Antibody Fv against a Parcubacteria acylphosphatase: variant notes

The binder covers one face of the target, made of a glycine-containing loop, the start of the helix that follows it, and a neighbouring loop that carries a tryptophan. The patch mixes exposed aromatic rings with charged side chains of both signs. The target is an acylphosphatase from the Parcubacteria group, one of a family of small enzymes that cleave acyl phosphates. Everything below, structures and outcomes alike, is computed; nothing has been measured, so each binding effect is a prediction.

Target sequence: MERMFFRVIGLVQGVFFRESARTVAKSLGITGFVRNDADGSVVITAEGNGEALQKLEEWCKKGTEWSRVDRVESRKDTATGEFTGFEIR

Starting Fv, heavy then light chain: VH: EVQLVESGGGLMRPGGSLKLSCAASGFISGDSRESWVRQTPEKRLEWVAYILQRNGRTYYADTEKGRFTISRDNAKNTLYLQLSSLKIEDTAMYYCVRLDEDTPGKFYWGQGTSVTVSS VL: DIKMTQSPSSMYASLGERVTFTCKASQDIEFWLSWFQQRPGKSPKTLIYRADELADGVPSRFSGSGSGQDYSLTISSLEYEDMGVYFCLQLKKKTATFGGGTKLELK

In silico complex, binder last:
């Protein structure tokens, strides 16, 4: 089990990015959460297998039909196993 | 308690105009899709238009493009639908529908306001 | 636009029966499908979102399934209050579309 942090930068708030990320994460068996950050970005903390986390990152680079994703910053973190599902915060 | 209350429906002649309102109360999210959905006399549901609350961008069904205008008054927390060039086919119950990103899957529906277009 | 085709258009069923409705999309909608119930004279009510997630307050006898273009709603044991019309809705594209509905009547 691996853990990733993603920061998604662009026109990404108020465009159903969080709900879409949750749907993708669930389909990939990923746990964690997604939230809007005060700087206008969307941030994700995600735990799962490495292939699933890579697929989630690839999706984040595309976003929703309503969004414009300028870039995705990522960081590997130590997995904790603390999450039981994937939440919108 | 959350509420959506539509108003402004009525009986109109073809070619007329009408402005529907939907007053929202009790909602706390700023990340919503606010929509007008109509139900025809044949009971078919049609998504007419929606607006994204945060950025104000609007989207219209192809068949209504150019005749209807969706808008929002943020201070009054009220959604509008301006119907213009009305046709008999626009006869329907018009519902205000809200979907908040913070509460996925929760569609809030108003009670509807009736629009009848006849000559 | 994505066309949504519901089957059957109407159905008669008895109390306690297992009932399944289908909804087919003209293209892959990636689980972006909701199910609604409309009782006579009432506004629609959400049953299922994202294909298989039960909305709050909806009885567990309702379940959703499917992927890609093909989705189903199942009532495991029909109750009297379940009579009404059932609609599916896709939210994958900017232009959301409803299915034509399935009317469920007591036999």
């Amino acid at each position: 089990m691996e853990r990733m942090f993603f920061r998604v930068i662009g026109l990404v708030q108020g465009v159903f990015f969080r709900e879409s990320a949750r749907t993708v994460a669930k389909s990939l068996g990923i746990t964690g959460f997604v939230r809007n950050d005060a700087d206008g970005s969307v941030v994700i903390t995600a735990e799962g297998n490495g292939e699933a986390l890579q697929k989630l990152e690839e999706w984040c680079k595309k976003g929703t039909e309503w969004s414009r994703v300028d870039r995705v910053e990522s960081r590997k973190d130590t997995a904790t196993g603390e999450f039981t599902g994937f939440e919108i915060r | 308690e959350v509420q959506l209350v539509e108003s402004g429906g009525g009986l109109m002649r073809p070619g007329g105009s009408l402005k529907l309102s939907c007053a929202a109360s009790g909602f706390i999210s700023g990340d919503s899709r606010e929509s007008w959905v109509r139900q025809t006399p044949e009971k078919r549901l049609e998504w007419v238009a929606y607006i994204l609350q945060r950025n104000g961008r609007t989207y219209y069904a192809d068949t209504e493009k150019g005749r209807f205008t969706i808008s929002r008054d943020n201070a009054k927390n009220t959604l509008y639908l301006q119907l213009s060039s009305l046709k008999i086919e626009d006869t329907a119950m018009y519902y205000c529908v809200r979907l908040d990103e913070d509460t996925p899957g929760k569609f809030y529906w108003g009670q509807g306001t009736s629009v009848t277009v006849s000559s | 636009d994505i066309k949504m085709t519901q089957s059957p258009s109407s159905m008669y069923a008895s109390l306690g029966e297992r009932v399944t409705f289908t909804c087919k999309a003209s293209q892959d909608i990636e689980f972006w499908l909701s199910w609604f119930q409309q009782r006579p004279g009432k506004s629609p009510k959400t049953l299922i979102y994202r294909a298989d997630e039960l909305a709050d307050g909806v009885p567990s006898r309702f379940s959703g399934s499917g992927s890609g273009q093909d989705y189903s709603l199942t009532i495991s044991s029909l109750e009297y209050e379940d009579m009404g019309v059932y609609f599916c809705l896709q939210l994958k594209k900017k232009t959301a579309t409803f299915g034509g509905g399935t009317k469920l009547e007591l036999k």

Binder residues carry the prefix H: or L:, and target residues have none. Numbering runs sequentially along each chain and follows no antibody scheme. In the starting model, the heavy chain covers the Q13–F16 loop, R18 and W66. H:D31 and H:D102 form salt bridges with R18, and H:E101 does the same while its side chain also hydrogen-bonds to the backbone of F17, R18 and E19. H:R33 and H:L99 pack on F16, H:L52 and H:Y59 on W66, and H:R54 on Q13 and G14. The light chain sits over the helix and E65: L:R50 pairs with E19, L:E53 with R22 and K26, and L:K93 with E65. Each variant below is compared with the working design, the best one so far.

1. It seems that the H:D31Y + H:R33T + H:Y59T variant binds the target less strongly than the working design, by prediction. In CDR-H1, D31 gives up its salt bridge with R18 and its hydrogen bond to N36, and the tyrosine only grazes N36. T33 scarcely reaches F16, which R33 packed on, and T59 in CDR-H2 leaves W66. A likely reason is that threonine is too small to cover the aromatic rings, though the three mutations are not separated. The working design stays as it was.

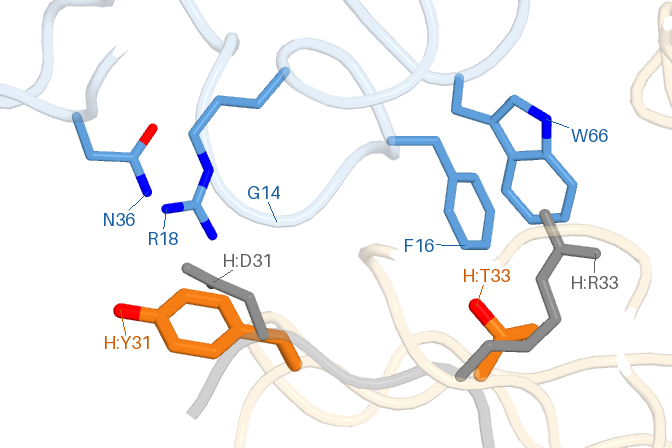
H:D31Y and H:R33T near target G14, F16, R18, N36 and W66, with the old side chains gray, the new ones orange and the target's residues blue. These views use one predicted model apiece and draw its polar contacts as dashes; only those that persist from model to model count as bonds in the text.

2. If the binder undergoes H:E101D + L:E53I, its complex with the target is predicted to form far less readily. The model finds no dependable pose, so there are no new contacts to read. What is at stake is clear from the working design: in CDR-H3, E101 packs on F16 and R18, pairs with R18 and hydrogen-bonds to the helix backbone, while E53 in CDR-L2 pairs with R22 and K26. Aspartate keeps the charge but is shorter, and isoleucine has no charge at all; either may matter. Neither mutation is carried forward.

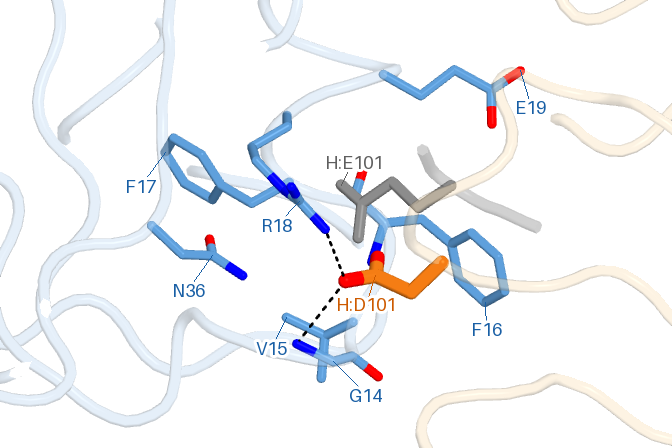
H:E101D beside target G14, V15, F16, F17, R18, E19 and N36.

3. With H:L52V + H:G105Y, the hold of the binder on the target is predicted to loosen greatly. L52, in CDR-H2, packs on W66, and valine offers a smaller nonpolar surface there. G105, in CDR-H3, lies at the edge of the contact near E19, where tyrosine adds considerable bulk. No reliable pose emerges, so the blame cannot be divided between lost surface and added size. The working design is kept.

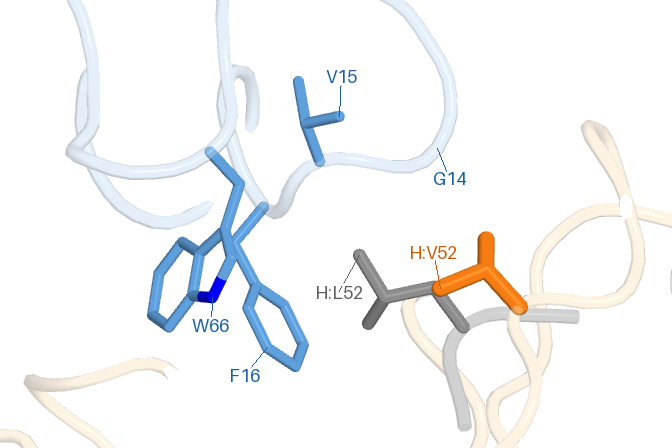
H:L52V near target G14, V15, F16 and W66.

4. It seems that the H:R57W + H:E101Q + H:D102E + L:K94H variant binds the target far less strongly than the working design, as modelled. Again the pose is not trustworthy. The mutations touch R57 in CDR-H2, which hydrogen-bonds to the backbone of W66; E101 and D102 in CDR-H3, which both pair with R18; and K94 in CDR-L3, which packs on E65 and W66 and hydrogen-bonds to E65. Glutamine is neutral, so losing the charge opposite R18 is one plausible cause among four changes. All four are dropped.

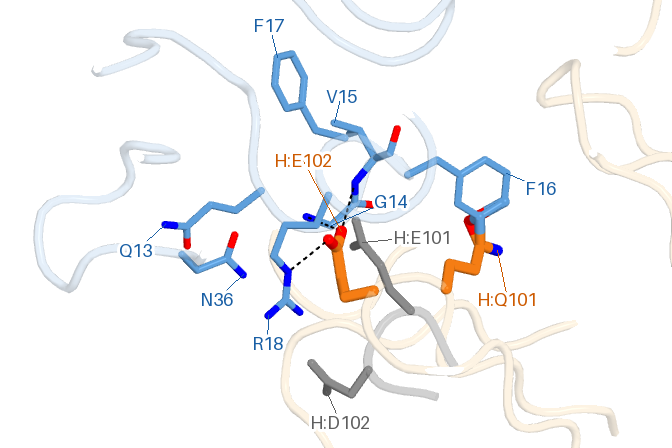
H:E101Q and H:D102E around target Q13, G14, V15, F16, F17, R18 and N36.

5. If the binder undergoes H:D31I + L:Y49L + L:R50K + L:E53D, its complex with the target is expected to form far less readily. No settled pose is available for the new side chains. H:D31I removes the negative charge facing R18. In CDR-L2, R50 pairs with E19 and hydrogen-bonds to T23, and E53 pairs with R22 and K26; their replacements keep the charge but change the side chain's size. L:Y49, a framework residue, only brushes R22. The loss of charge at H:31 may contribute, but nothing isolates it. The working design is unchanged.

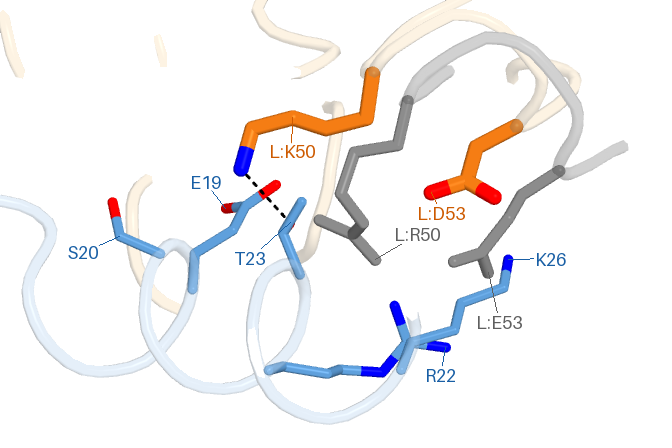
L:R50K and L:E53D near target E19, S20, R22, T23 and K26.

6. With H:R33M + H:D102T, the hold of the binder on the target is predicted to tighten. M33, in CDR-H1, packs on both F16 and W66, where R33 packed on F16 alone. T102, in CDR-H3, gives up the salt bridge with R18 and packs on I88 instead. H:E101 also turns its side-chain hydrogen bonds towards the backbone of V15 and F16. Methionine's nonpolar chain probably suits the two aromatic rings better than a charged one, although the pair was tried only together. Both mutations enter the working design.

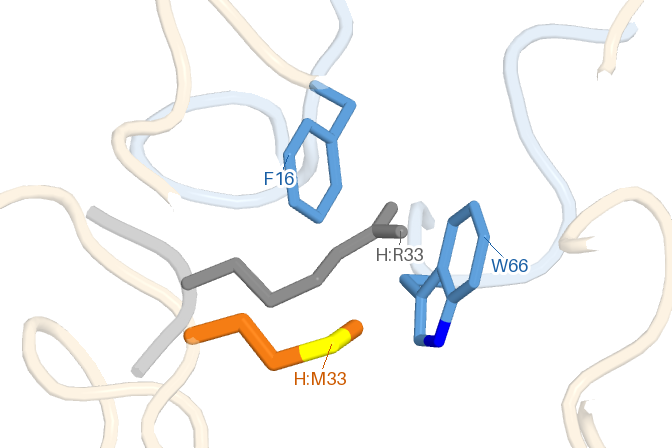
H:R33M beside target F16 and W66.

7. It seems that the H:S32A + H:L52F + H:L99M + H:T102D variant binds the target about as strongly as the working design, by prediction. F52 spreads over V15, F16 and W66, whereas L52 met only W66. M99 keeps the packing on F16, and D102 regains the salt bridge with R18 while still packing on I88. A32 has no steady contact, and neither did S32. Against these gains, H:D31 loses its salt bridge with R18 and H:M33 its packing on W66, so the new contacts may simply offset the lost ones. The mutations are not adopted.

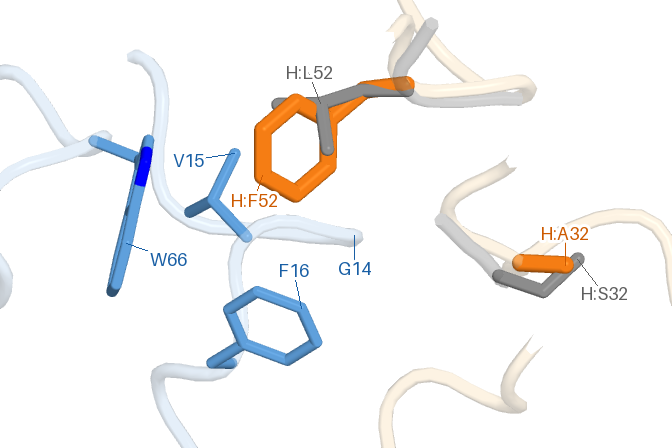
H:L52F and H:S32A near target G14, V15, F16 and W66.

8. If the binder undergoes H:R54T + L:E53L, its complex with the target is predicted to form far less readily. T54, in CDR-H2, still packs on G14 but loses R54's hydrogen bond to Q13 and its packing there. L53 has no steady contact, where E53 paired with R22. The pose shifts as well, and H:E101 loses its hydrogen bonds to V15 and F16. The shorter threonine probably cannot span to Q13 as arginine does, but the two mutations remain entangled. R54 and E53 stay.

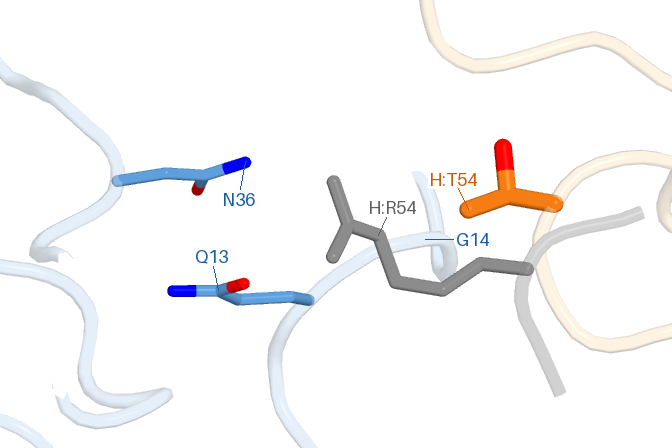
H:R54T near target Q13, G14 and N36.

9. With H:L52N + H:T102R + H:P104F, the hold of the binder on the target is predicted to loosen greatly. N52 swaps its packing on W66 for a hydrogen bond to the backbone of G14. R102 packs on R18 and hydrogen-bonds to the backbone of I88, but sets one positive charge beside another. F104 keeps the contacts P104 had with F16 and E19. Repulsion between R102 and R18 is a reasonable suspect, as is the loss of nonpolar cover on W66. The working design stands.

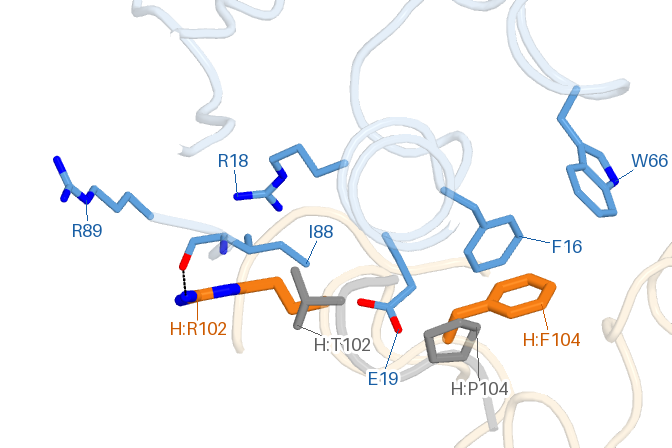
H:T102R and H:P104F around target F16, R18, E19, W66, I88 and R89.

10. It seems that the H:D31E + H:L52G + H:T102V + L:L91G variant binds the target far less strongly than the working design, according to the model. It yields no firm pose. Before the change, D31 pairs with R18, L52 and L:L91 (in CDR-L3) pack on W66, and T102 packs on I88. Glycine has no side chain, so two of the four mutations strip nonpolar cover from W66, which may explain much of the loss. None is kept.

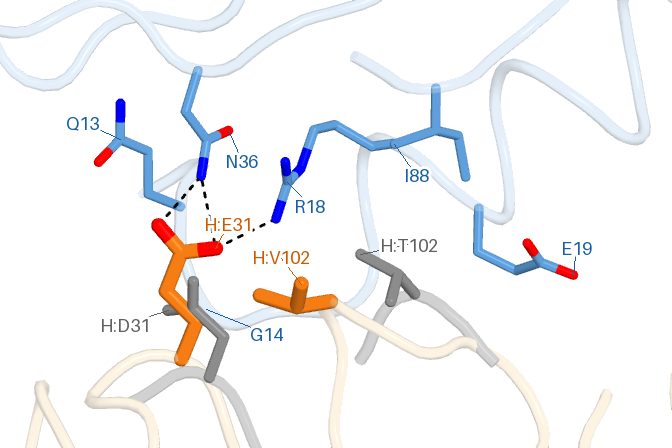
H:D31E and H:T102V near target Q13, G14, R18, E19, N36 and I88.

11. If the binder undergoes H:T103E + L:F31Y + L:A96M, its complex with the target is predicted to form more readily. The three positions, in CDR-H3, CDR-L1 and CDR-L3, have no steady target contact before or after. Elsewhere, H:E101 loses its hydrogen bond to V15 and L:E53 its salt bridge with R22. The contacts therefore don't explain the gain, and no single mutation can be credited. All three join the working design.

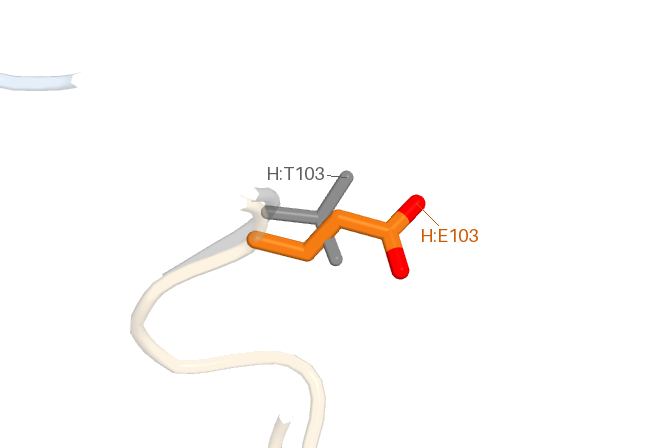
H:T103E, with no target residue close enough to be drawn.

12. With H:S32A + H:L52F + H:L99M + H:T102D, the same set as in paragraph 7 but now on the updated working design, the hold of the binder on the target is predicted to tighten. F52 again covers V15, F16 and W66, M99 stays on F16, and D102 pairs with R18 and packs on I88. H:E101 also gains a hydrogen bond to the backbone of G14, while H:D31 lets go of G14 and R18. The broad aromatic surface of F52 is a plausible help, but the contacts don't show why the set does better on this background. All four mutations are carried forward.

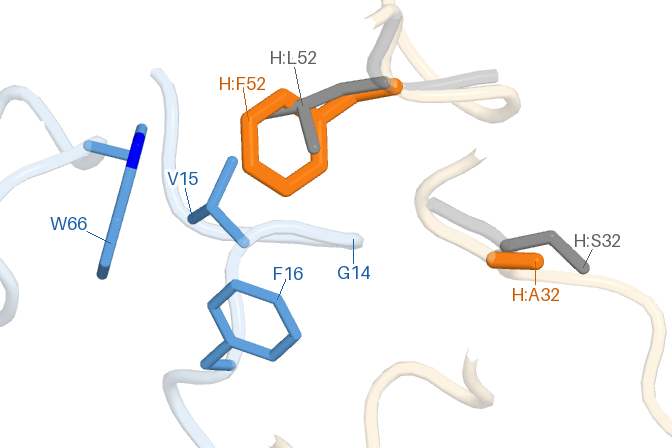
H:L52F and H:S32A near target G14, V15, F16 and W66, on the updated working design.

13. It seems that the H:Y50F + L:Y31G + L:L91S variant binds the target far less strongly than the working design, by prediction. F50, in CDR-H2, still packs on W66 but lacks the hydroxyl group, and the hydrogen bond to W66 goes. G31 abandons T23, which Y31 now packs on, and S91 loses a marginal contact with W66. H:E101 also stops packing on F16. The missing hydroxyl and the missing light-chain side chains are both credible causes. The working design remains.

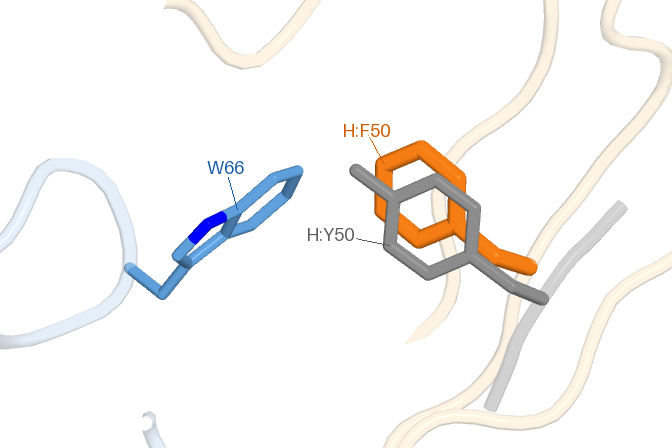
H:Y50F beside target W66.

14. If the binder undergoes H:F52M + L:Y31F + L:K94R, its complex with the target is predicted to form less readily. M52 keeps F16 and W66 but loses V15. L:F31 has no steady contact with T23. R94 still packs on E65 and W66 and adds a hydrogen bond to the backbone of E65, so that position shows no lost contact. The narrower cover from M52 may count against the variant, as may the change at L:31. F52, Y31 and K94 are retained.

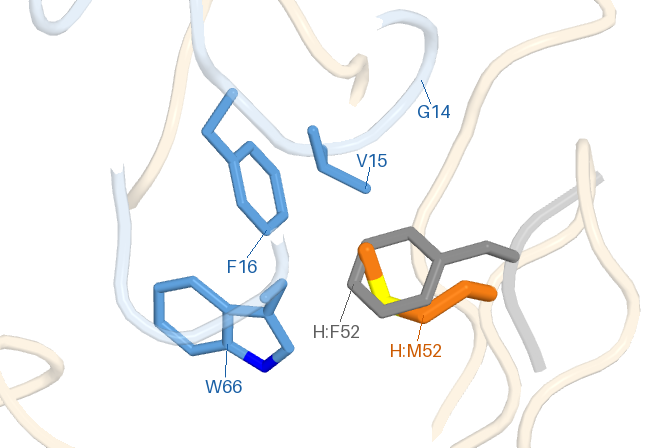
H:F52M near target G14, V15, F16 and W66.

15. With H:D100G + H:D102S + L:Y31M, the hold of the binder on the target is predicted to loosen. S102 only skims R18 and E19, where D102 formed a salt bridge with R18 and packed on I88. Position 100, also in CDR-H3, merely touches F16 either way, and L:M31 loses T23. Serine is small and uncharged, so it cannot replace the pairing with R18; that is a likely part of the loss. The working design is retained.

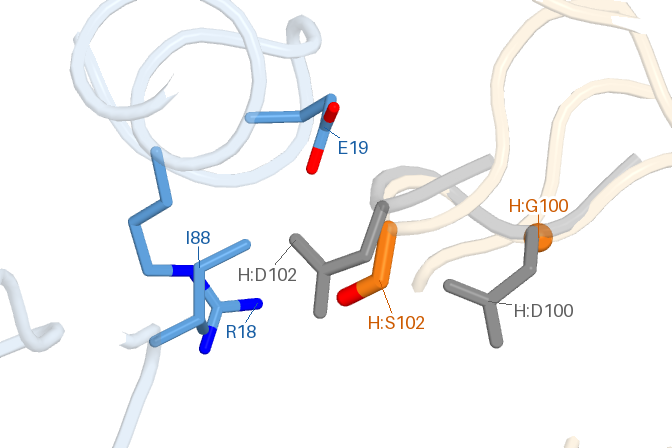
H:D102S and H:D100G near target R18, E19 and I88.

16. It seems that the H:D31R + H:F52Y variant binds the target far less strongly than the working design, as computed. R31 places a positive charge near R18, where D31 had only light contact with G14 and N36. Y52 keeps W66 but loses V15 and F16. Nearby, H:R54 loses its hydrogen bond to Q13 and H:Y59 leaves W66. Charge repulsion at R18 probably contributes, but the effect of the tyrosine is not isolated. Neither mutation is adopted.

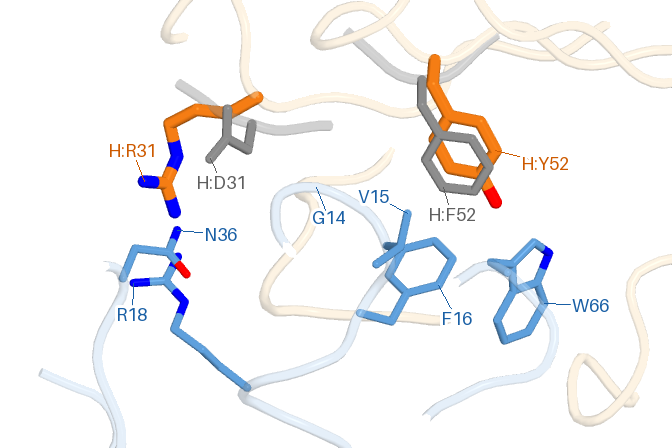
H:F52Y and H:D31R around target G14, V15, F16, R18, N36 and W66.

17. If the binder undergoes H:R54L + L:W32F + L:L91Y, its complex with the target is expected to form far less readily. L54 still packs on Q13 and G14 but cannot make R54's hydrogen bond to Q13. In CDR-L1, F32 loses the packing on W66 that W32 provided, perhaps because its ring is smaller. Y91 touches W66 as lightly as L91 did. The polar loss and the aromatic loss arrive together, so their shares are unknown. The original residues stay.

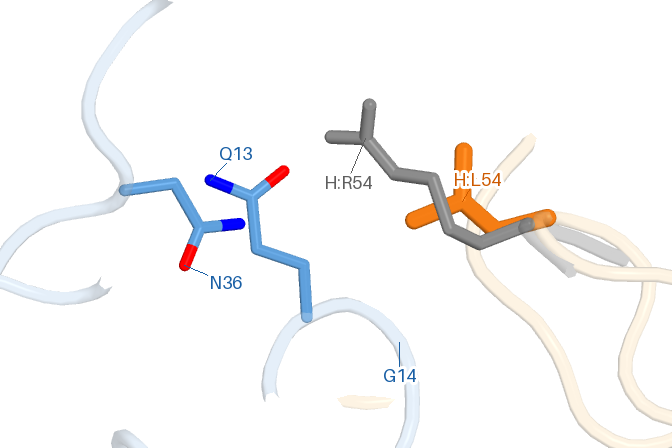
H:R54L near target Q13, G14 and N36.

18. With H:F107D + L:L91M, the hold of the binder on the target is predicted to be unchanged. Position 107, in CDR-H3, has no steady contact with either residue. M91 packs on F16, while L91 only skimmed W66. H:D31 recovers its salt bridge with R18, but H:M99 leaves F16 and H:E101 loses G14. These exchanges may roughly cancel. The variant is not taken up.

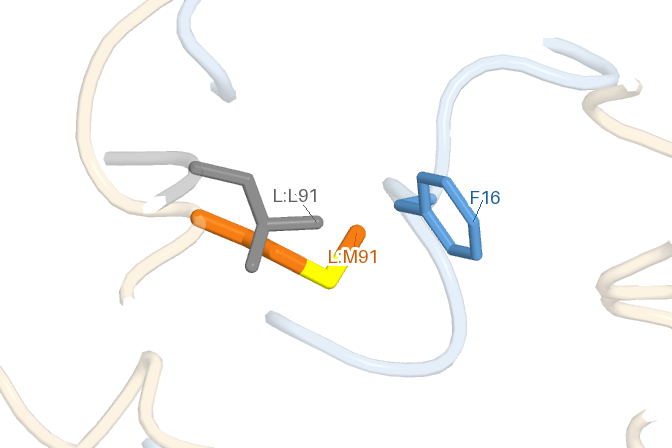
L:L91M beside target F16.

The best design is therefore the one reached in paragraph 12, predicted to bind far more strongly than the starting Fv. Relative to the start it carries H:S32A, H:R33M, H:L52F, H:L99M, H:T103E, L:F31Y and L:A96M; H:D102 is back to its original aspartate.

Final Fv, heavy then light chain: VH: EVQLVESGGGLMRPGGSLKLSCAASGFISGDAMESWVRQTPEKRLEWVAYIFQRNGRTYYADTEKGRFTISRDNAKNTLYLQLSSLKIEDTAMYYCVRMDEDEPGKFYWGQGTSVTVSS VL: DIKMTQSPSSMYASLGERVTFTCKASQDIEYWLSWFQQRPGKSPKTLIYRADELADGVPSRFSGSGSGQDYSLTISSLEYEDMGVYFCLQLKKKTMTFGGGTKLELK

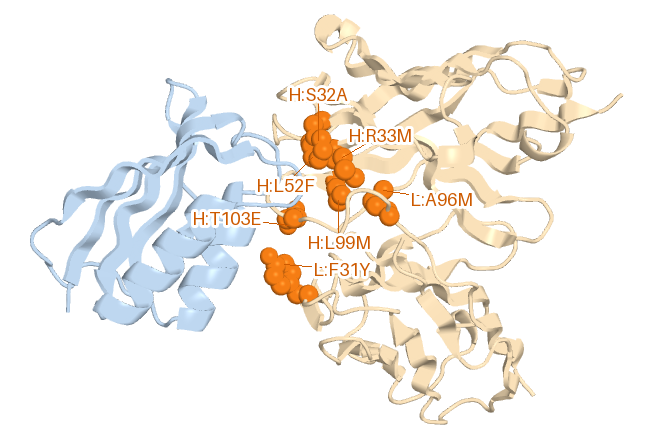
The whole final complex, with the target pale blue, the binder pale orange and the side chains that differ from the start shown as orange spheres.

What this target wants from a binder

The predictions favor broad nonpolar and aromatic cover over F16 and W66. H:52 is the most thoroughly tested position: phenylalanine belongs to the best design, while valine, asparagine, glycine, methionine and tyrosine all appear in weaker variants, always with other mutations. H:M33 and H:M99 support it on F16, and H:Y50, H:Y59 and L:W32 cover W66. At H:50, keeping the tyrosine hydroxyl looks prudent.

R18 calls for negative charge. H:E101 and H:D102 supply it in the final model, and both replacements tried at H:101, aspartate and glutamine, sit in much weaker variants. H:102 tolerates threonine in one favorable background, but arginine there or at H:31 puts like charges together and is best avoided. H:R54 should stay long and able to hydrogen-bond with Q13. On the light chain, L:R50 suits E19, L:K93 and L:K94 suit E65, and L:Y31 packs on T23. L:E53 is less clear: its replacements accompany large losses, yet its salt bridge with R22 disappears in a variant that improves.

Most of these lessons rest on mutations made in groups, so they are best read as leads for single-mutation tests. The gain in paragraph 11, made without any direct contact, is a reminder that contacts alone don't account for every prediction.